Scientist: What surface does this minibinder cover on its target, a nonstructural protein from an unclassified Microviridae virus? Here are the sequences.

Target: MILQIFSVRDVQAEAFMQPFFAPAIGAALRSLTDAVNDEKHEFSKHSSDYTLYHLGSFDDNTGMVIPEDTPKRIISCLELVMKTTN

Starting binder, 92 residues: SLVEAFERIARIFREAARRVPFPKKERRQYVEYVRKLERLVDELAELERRLEEAGGDEEKREDIEMAREVAKFMIRLYIKALGKMIANALSQ

Structure prediction before any mutation:
Amino acid sequence: MILQIFSVRDVQAEAFMQPFFAPAIGAALRSLTDAVNDEKHEFSKHSSDYTLYHLGSFDDNTGMVIPEDTPKRIISCLELVMKTTN
Amino acid sequence: SLVEAFERIARIFREAARRVPFPKKERRQYVEYVRKLERLVDELAELERRLEEAGGDEEKREDIEMAREVAKFMIRLYIKALGKMIANALSQ
């Protein structure tokens, strides 16, 4: 199975956070959206500081990591905030 | 098609803006979210065309497919938000 590799870049730290795997981008987006809309989570407090990037893929059959040429920007956490959370 | 289904849904939400008794501030936000939904559906339609036209360029296809999945996710996110706004307005 090919897993996708993601990271959240923190603009204030000027660094990428610890990378994580997901089977597809939709799974990563769902998890990130939940974090952004959770008032206890750091991502909800400063959502404009956090941006999701795709770093590459991982083949769990061969153990090969296939990186992007450069980290590919996907979406800012600010865009995942829904102000209609009643 | 999926694009055509989303286009119909966006039209339904657009027309509801006048019929649902939103408070003034909430109505402005509702209309803004409808505009964002409409733009995302147009983007998805463009991405679908580009995917059909990409041919055998695997790298280009992968980039387009990823952008397409982001657009679909965002469309569903706005649909959920708009539905909640209607429900809230009708429950008052």

Colleague: It covers a largely hydrophobic patch of helices and strands, plus a loop near the target's C-terminus. All structures and binding changes here are computed, with no measurement to confirm them.

On the binder's third helix, Met66, Glu69 and Val70 gather around target Ile25, and Phe73 lies against target Leu29 and Arg30. Binder Met74, Leu77 and Tyr78 together cover target Ile75, Leu80 and Met82, while binder Asp63 forms a salt bridge with target Lys72. From the binder's second helix, Tyr33 touches target Met82 and hydrogen-bonds to the backbone of target Lys83.

Scientist: With that as the parent sequence, what does Met66Trp/Glu69Leu do to the binder?

Colleague: Predicted affinity is about the same, so the parent stays. Tryptophan keeps target Ile25 and His54 and trades Ile74 for Phe6 and Lys72. Leucine touches target Ile25, as glutamate does. The added hydrophobic bulk rearranges contacts without an evident net benefit.

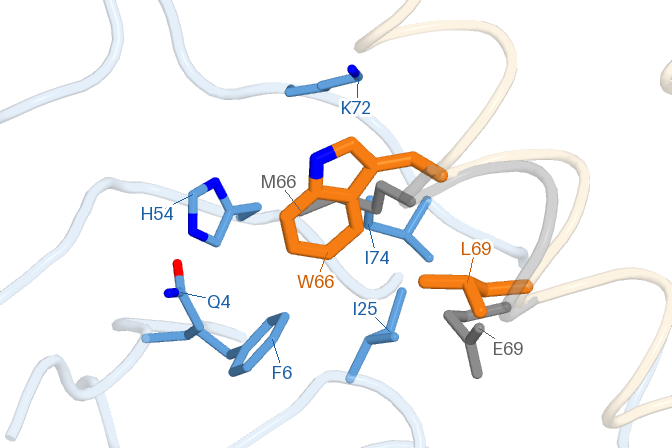
Met66Trp/Glu69Leu near target Phe6, Ile25, His54, Lys72 and Ile74, with old side chains gray, new ones orange and target residues blue. The close-ups each come from a single predicted structure, whose polar contacts are dashed; the text counts only contacts that most of the models share.

Scientist: And Met66Thr/Tyr78Leu?

Colleague: It is predicted to be tolerated, with no gain to carry forward. The short threonine only grazes the target, while leucine preserves tyrosine's contact with target Met82. New contacts elsewhere, including a salt bridge from binder Lys36 to target Glu79, may offset the lost methionine.

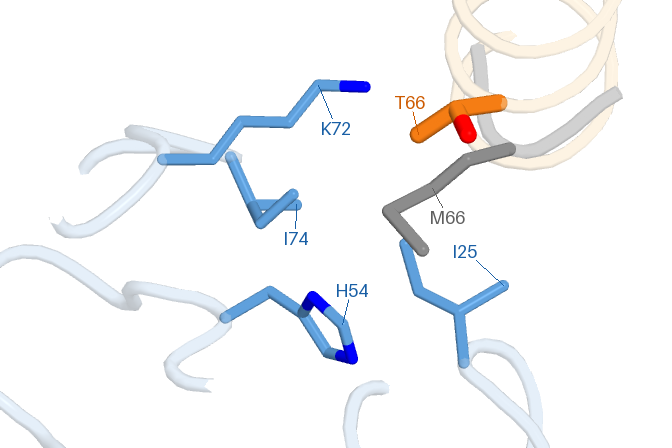
Met66Thr beside target Ile25, His54, Lys72 and Ile74.

Scientist: How does Glu69Thr/Leu77Ala fare?

Colleague: This mutant comes out behind in the prediction. Threonine still meets target Ile25, but alanine loses leucine's contact with target Leu80 and scarcely reaches Met82. Lost hydrophobic coverage is the likely cost, though the two substitutions are not separated.

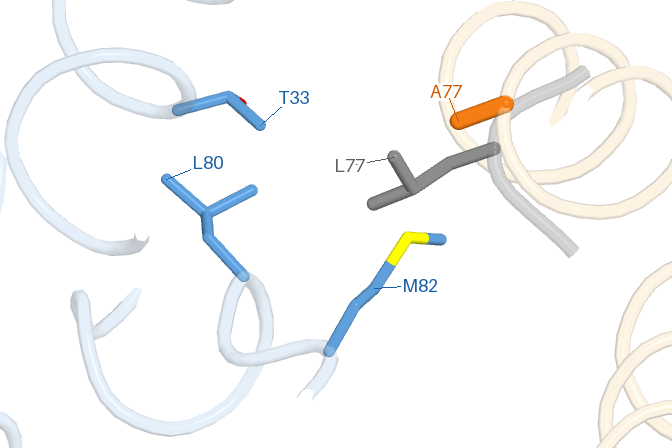
Leu77Ala with target Thr33, Leu80 and Met82.

Scientist: What about Asn88Leu, near the end of the third helix?

Colleague: Predicted binding is essentially unchanged. Asparagine only brushes target Asn86, and leucine finds no lasting partner, so this position seems peripheral.

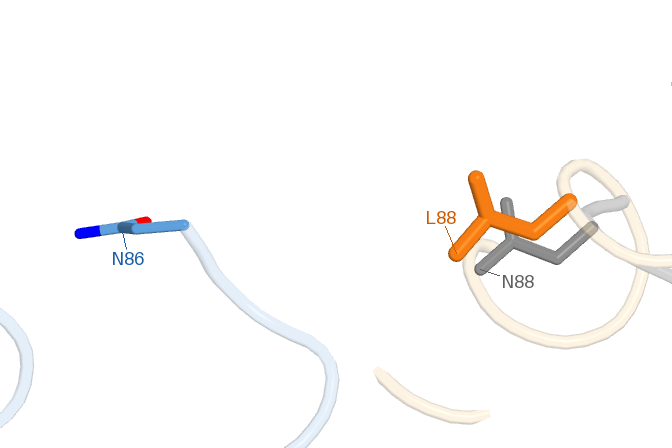
Asn88Leu near target Asn86.

Scientist: What happens with Met74Ile/Tyr78Phe?

Colleague: Predicted affinity falls sharply, and the mutant cannot be placed reliably on the target. In the parent, Met74 rests against target Ile75 and Leu80, and Tyr78 against target Met82. Isoleucine branches close to the backbone and may fit methionine's space poorly, but losing the tyrosine hydroxyl could also matter.

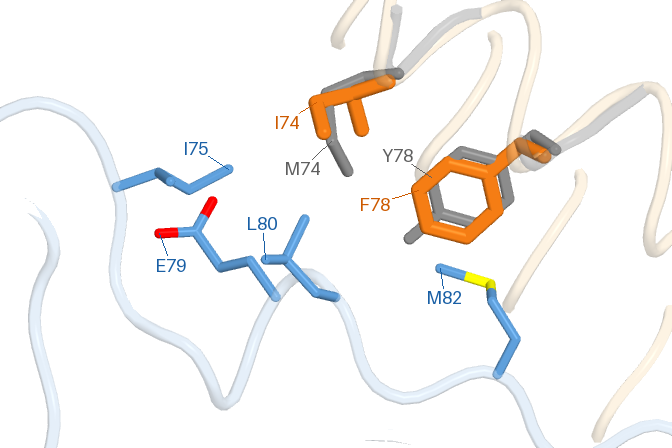
Met74Ile/Tyr78Phe with target Ile75, Glu79, Leu80 and Met82.

Scientist: And Phe73Gln alone?

Colleague: It is expected to be a far weaker binder. No trustworthy bound arrangement emerges, but this single substitution isolates the position. Phenylalanine offers target Leu29 and Arg30 a flat ring, which a flexible, polar glutamine presumably cannot imitate.

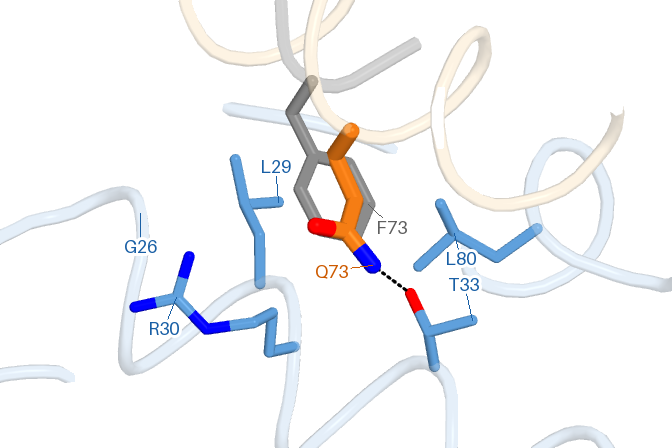
Phe73Gln among target Gly26, Leu29, Arg30 and Thr33.

Scientist: On the second helix, what does Glu26Asp/Gln29Leu do?

Colleague: Predicted affinity rises, and this becomes the parent sequence. Glutamine hardly reaches target Lys83, whereas leucine settles against it, plausibly using the lysine's hydrocarbon stem. Binder Leu77 also picks up target Thr33. Neither acid at binder position 26 holds a steady contact, which points toward leucine without proving it responsible.

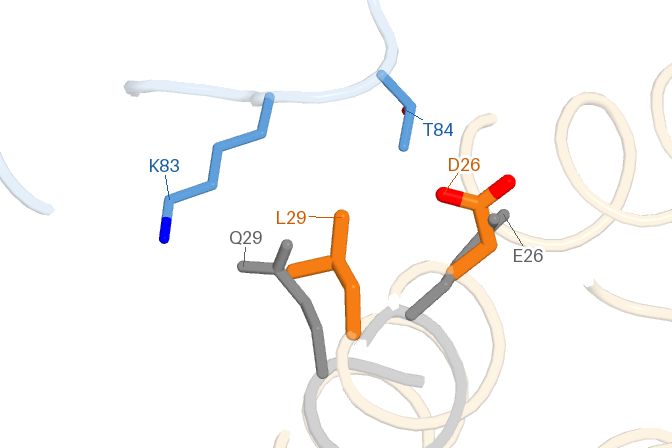
Glu26Asp/Gln29Leu beside target Lys83 and Thr84.

Scientist: From that parent, how does Phe73Asp do?

Colleague: It is predicted to be severely damaging. Aspartate touches target Leu29 but loses Arg30, despite their opposite charges. A short carboxylate probably covers too little surface and is costly to remove from water.

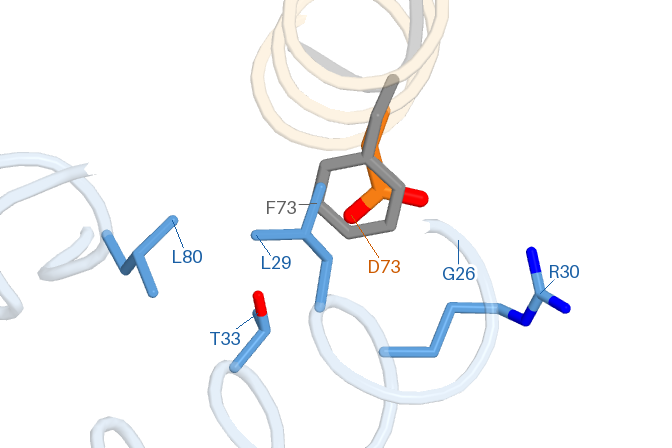
Phe73Asp with target Leu29, Arg30, Thr33 and Leu80.

Scientist: What about Phe73Leu/Leu77Ala?

Colleague: The prediction puts it far behind, with no dependable model of the complex. It removes the ring lying against target Leu29 and Arg30 and shortens the side chain reaching target Thr33 and Met82. Thinning these neighboring helical turns together may leave too little support.

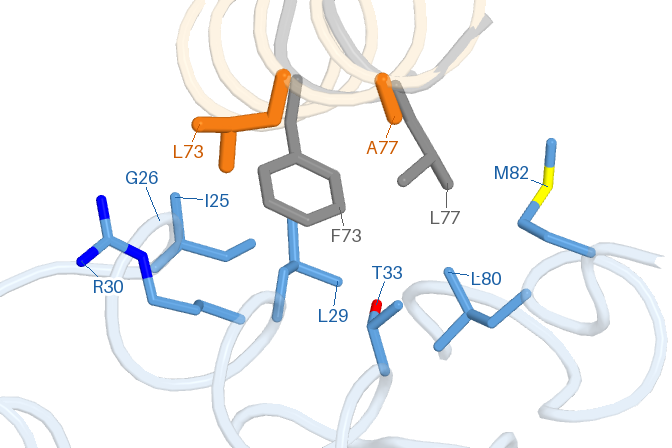
Phe73Leu/Leu77Ala overlaid on the parent's pose, near target Leu29, Arg30, Thr33 and Met82.

Scientist: And Leu29Ile/Glu69Arg?

Colleague: That mutant is expected to be a weaker binder. Isoleucine loses leucine's contact with target Lys83, while arginine still touches target Ile25. Shape may therefore matter at binder position 29 even at equal size, although the charge reversal at 69 could contribute.

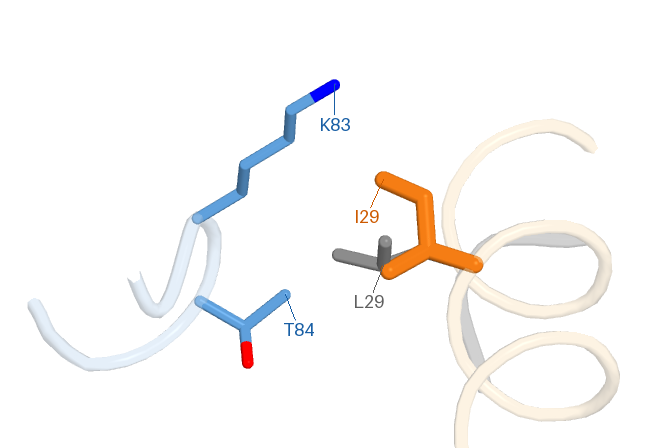
Leu29Ile next to target Lys83 and Thr84.

Scientist: What comes of Phe73His/Tyr78His?

Colleague: It comes out level in the prediction, so the parent is retained. Binder His73 keeps target Leu29 and Arg30 and adds a hydrogen bond to Thr33, while binder His78 keeps target Met82. This suggests that a flat ring can serve at 73 even when polar, though new contacts from binder Lys25 and Asp26 to target Asn86 may help.

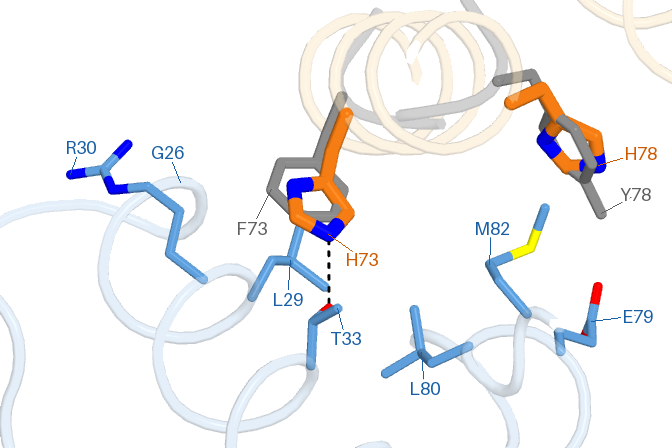
Phe73His/Tyr78His with target Leu29, Arg30, Thr33 and Met82.

Scientist: How about Met74Ala/Tyr78Trp?

Colleague: Predicted affinity drops steeply. Alanine cannot reach target Ile75 and Leu80 as methionine does. Tryptophan retains target Met82 and adds a hydrogen bond to the backbone of target Glu79, so the vacancy at binder position 74 is the likelier cause, although tryptophan's bulk cannot be excluded.

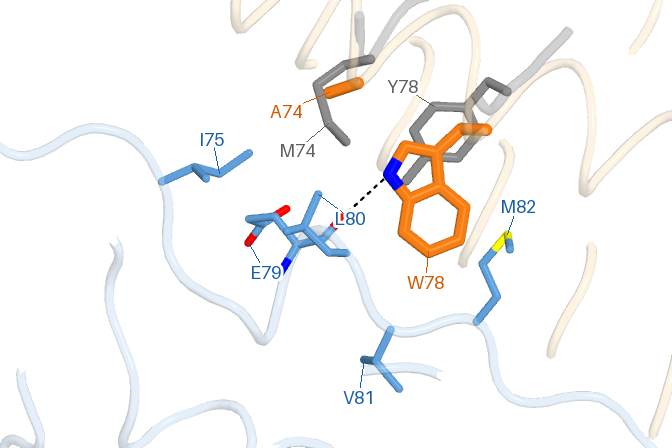
Met74Ala/Tyr78Trp near target Ile75, Glu79, Leu80 and Met82.

Scientist: What does Val70Pro do?

Colleague: A much weaker binder is expected. Valine sits against target Ile25, while the mutant's placement is too uncertain to read contacts from. Proline lacks the backbone hydrogen-bond donor that a helix uses, so it probably distorts the main binding helix.

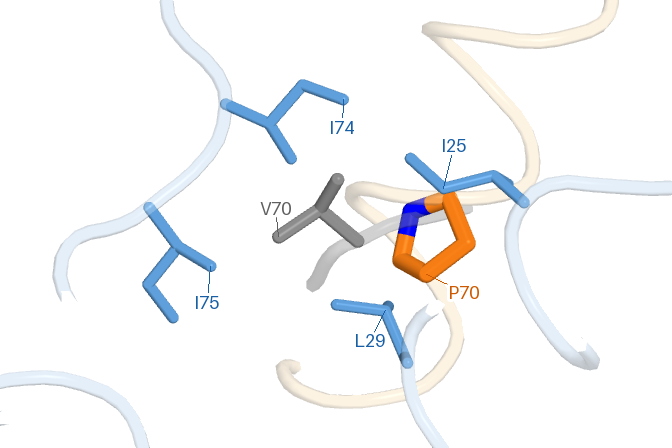
Val70Pro among target Ile25, Leu29, Ile74 and Ile75.

Scientist: And Ala81His?

Colleague: It is predicted to be advantageous and joins the parent sequence. Alanine only skims target Met82 and Thr84, whereas histidine lies against Met82 and hydrogen-bonds to the backbone of target Lys83. Binder Asp26 also gains a hydrogen bond to target Thr85, and binder Tyr33 to the backbone of target Val81. Loops often leave backbone groups available, which may explain why a polar ring suits this spot.

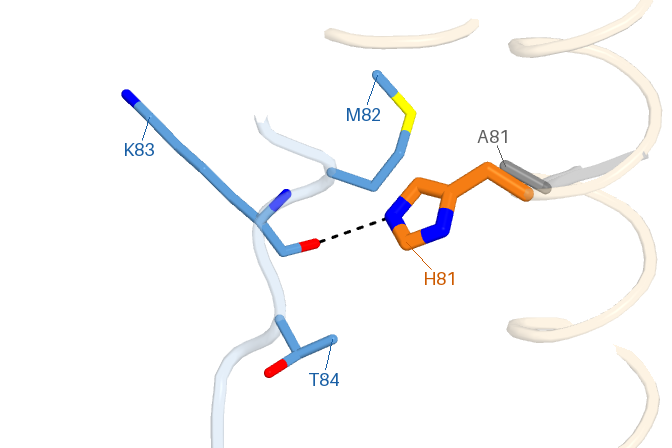
Ala81His beside target Met82, Lys83 and Thr84.

Scientist: What does His81Tyr then do?

Colleague: Predicted affinity falls, so histidine stays. Tyrosine still touches target Met82 but loses the bond to the Lys83 backbone, and binder Tyr33 loses its bond to target Val81. A ring alone seems insufficient, and histidine probably places its polar atoms at a more suitable distance.

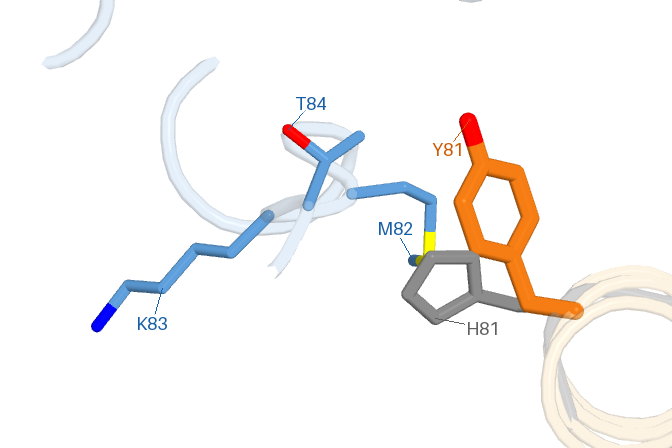
His81Tyr with target Met82, Lys83 and Thr84.

Scientist: How does Glu69Leu/Phe73Pro compare?

Colleague: It trails far behind in the prediction. Either residue at binder position 69 only brushes target Ile25. Proline touches target Gly26 and Leu29 but gives up Arg30, and binder Leu77 loses target Thr33 and Met82. Ring loss and helix distortion are both plausible causes.

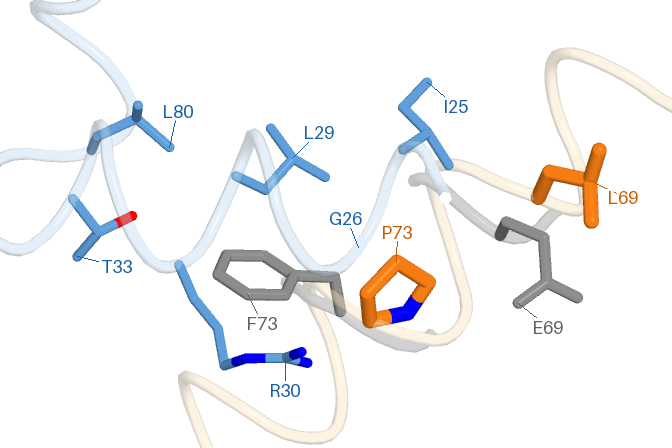
Glu69Leu/Phe73Pro near target Ile25, Gly26, Leu29 and Arg30.

Scientist: What about Leu29Ala/Phe73Ile?

Colleague: The pair is predicted to be highly damaging. In this parent, binder Leu29 spans target Lys83, Thr84 and Thr85, and alanine keeps only Thr85. Isoleucine meets target Ile25 and Leu29 but misses Arg30. Both regions lose contacts, so the blame cannot be assigned to just one.

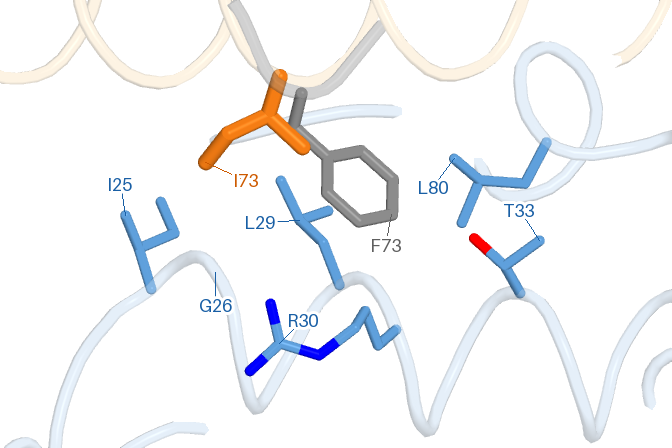
Phe73Ile with target Ile25, Leu29, Arg30 and Thr33.

Scientist: And Arg61Val/Met74Leu?

Colleague: Predicted affinity holds about steady, and the parent stays. Neither residue at binder position 61 engages the target consistently. Leucine keeps methionine's contact with target Ile75 while losing Leu80, so it apparently fills enough of the space.

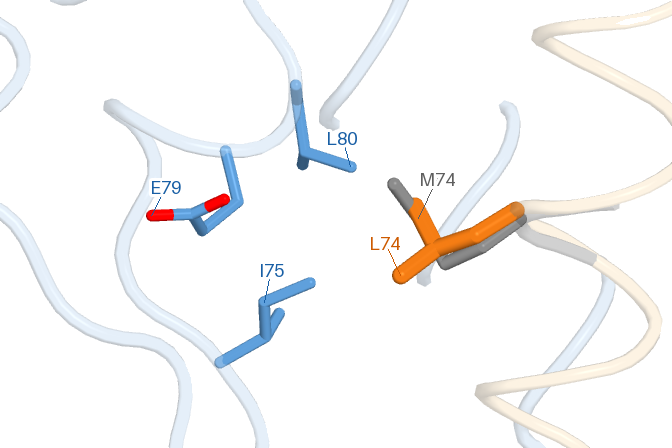
Met74Leu beside target Ile75, Glu79 and Leu80.

Scientist: Which design is best overall?

Colleague: The one carrying Glu26Asp/Gln29Leu/Ala81His. It is expected to be a far stronger binder than the starting design, and its interface is modelled with confidence.

Its sequence is: SLVEAFERIARIFREAARRVPFPKKDRRLYVEYVRKLERLVDELAELERRLEEAGGDEEKREDIEMAREVAKFMIRLYIKHLGKMIANALSQ

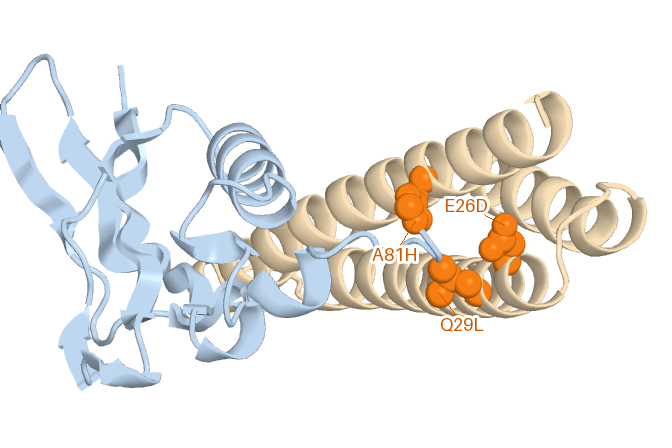
The whole final complex, with the target pale blue, the binder pale orange and side chains that differ from the start as orange spheres.

Scientist: So what does this target want from a binder?

Colleague: The predictions favor an unbroken third helix across the hydrophobic patch. Binder position 73 prefers a flat ring against target Leu29 and Arg30, either phenylalanine or, in a paired substitution, histidine. Paired substitutions also suggest methionine or leucine at binder position 74 to reach target Ile75, and leucine at 77 to cover target Met82. Binder positions 66 and 78 appear more permissive, and the salt bridge from binder Asp63 to target Lys72 persists but is untested.

Along the target's C-terminal loop, they favor close packing combined with backbone hydrogen bonds. Binder His81 has the clearest support, alongside the Asp26 and Leu29 pair and the unchanged Tyr33.

They disfavor proline within the binding helix and side chains without an aromatic ring at 73. With less certainty, because the substitutions come in pairs, they also disfavor alanine or isoleucine at binder positions 29 and 74, and alanine at 77.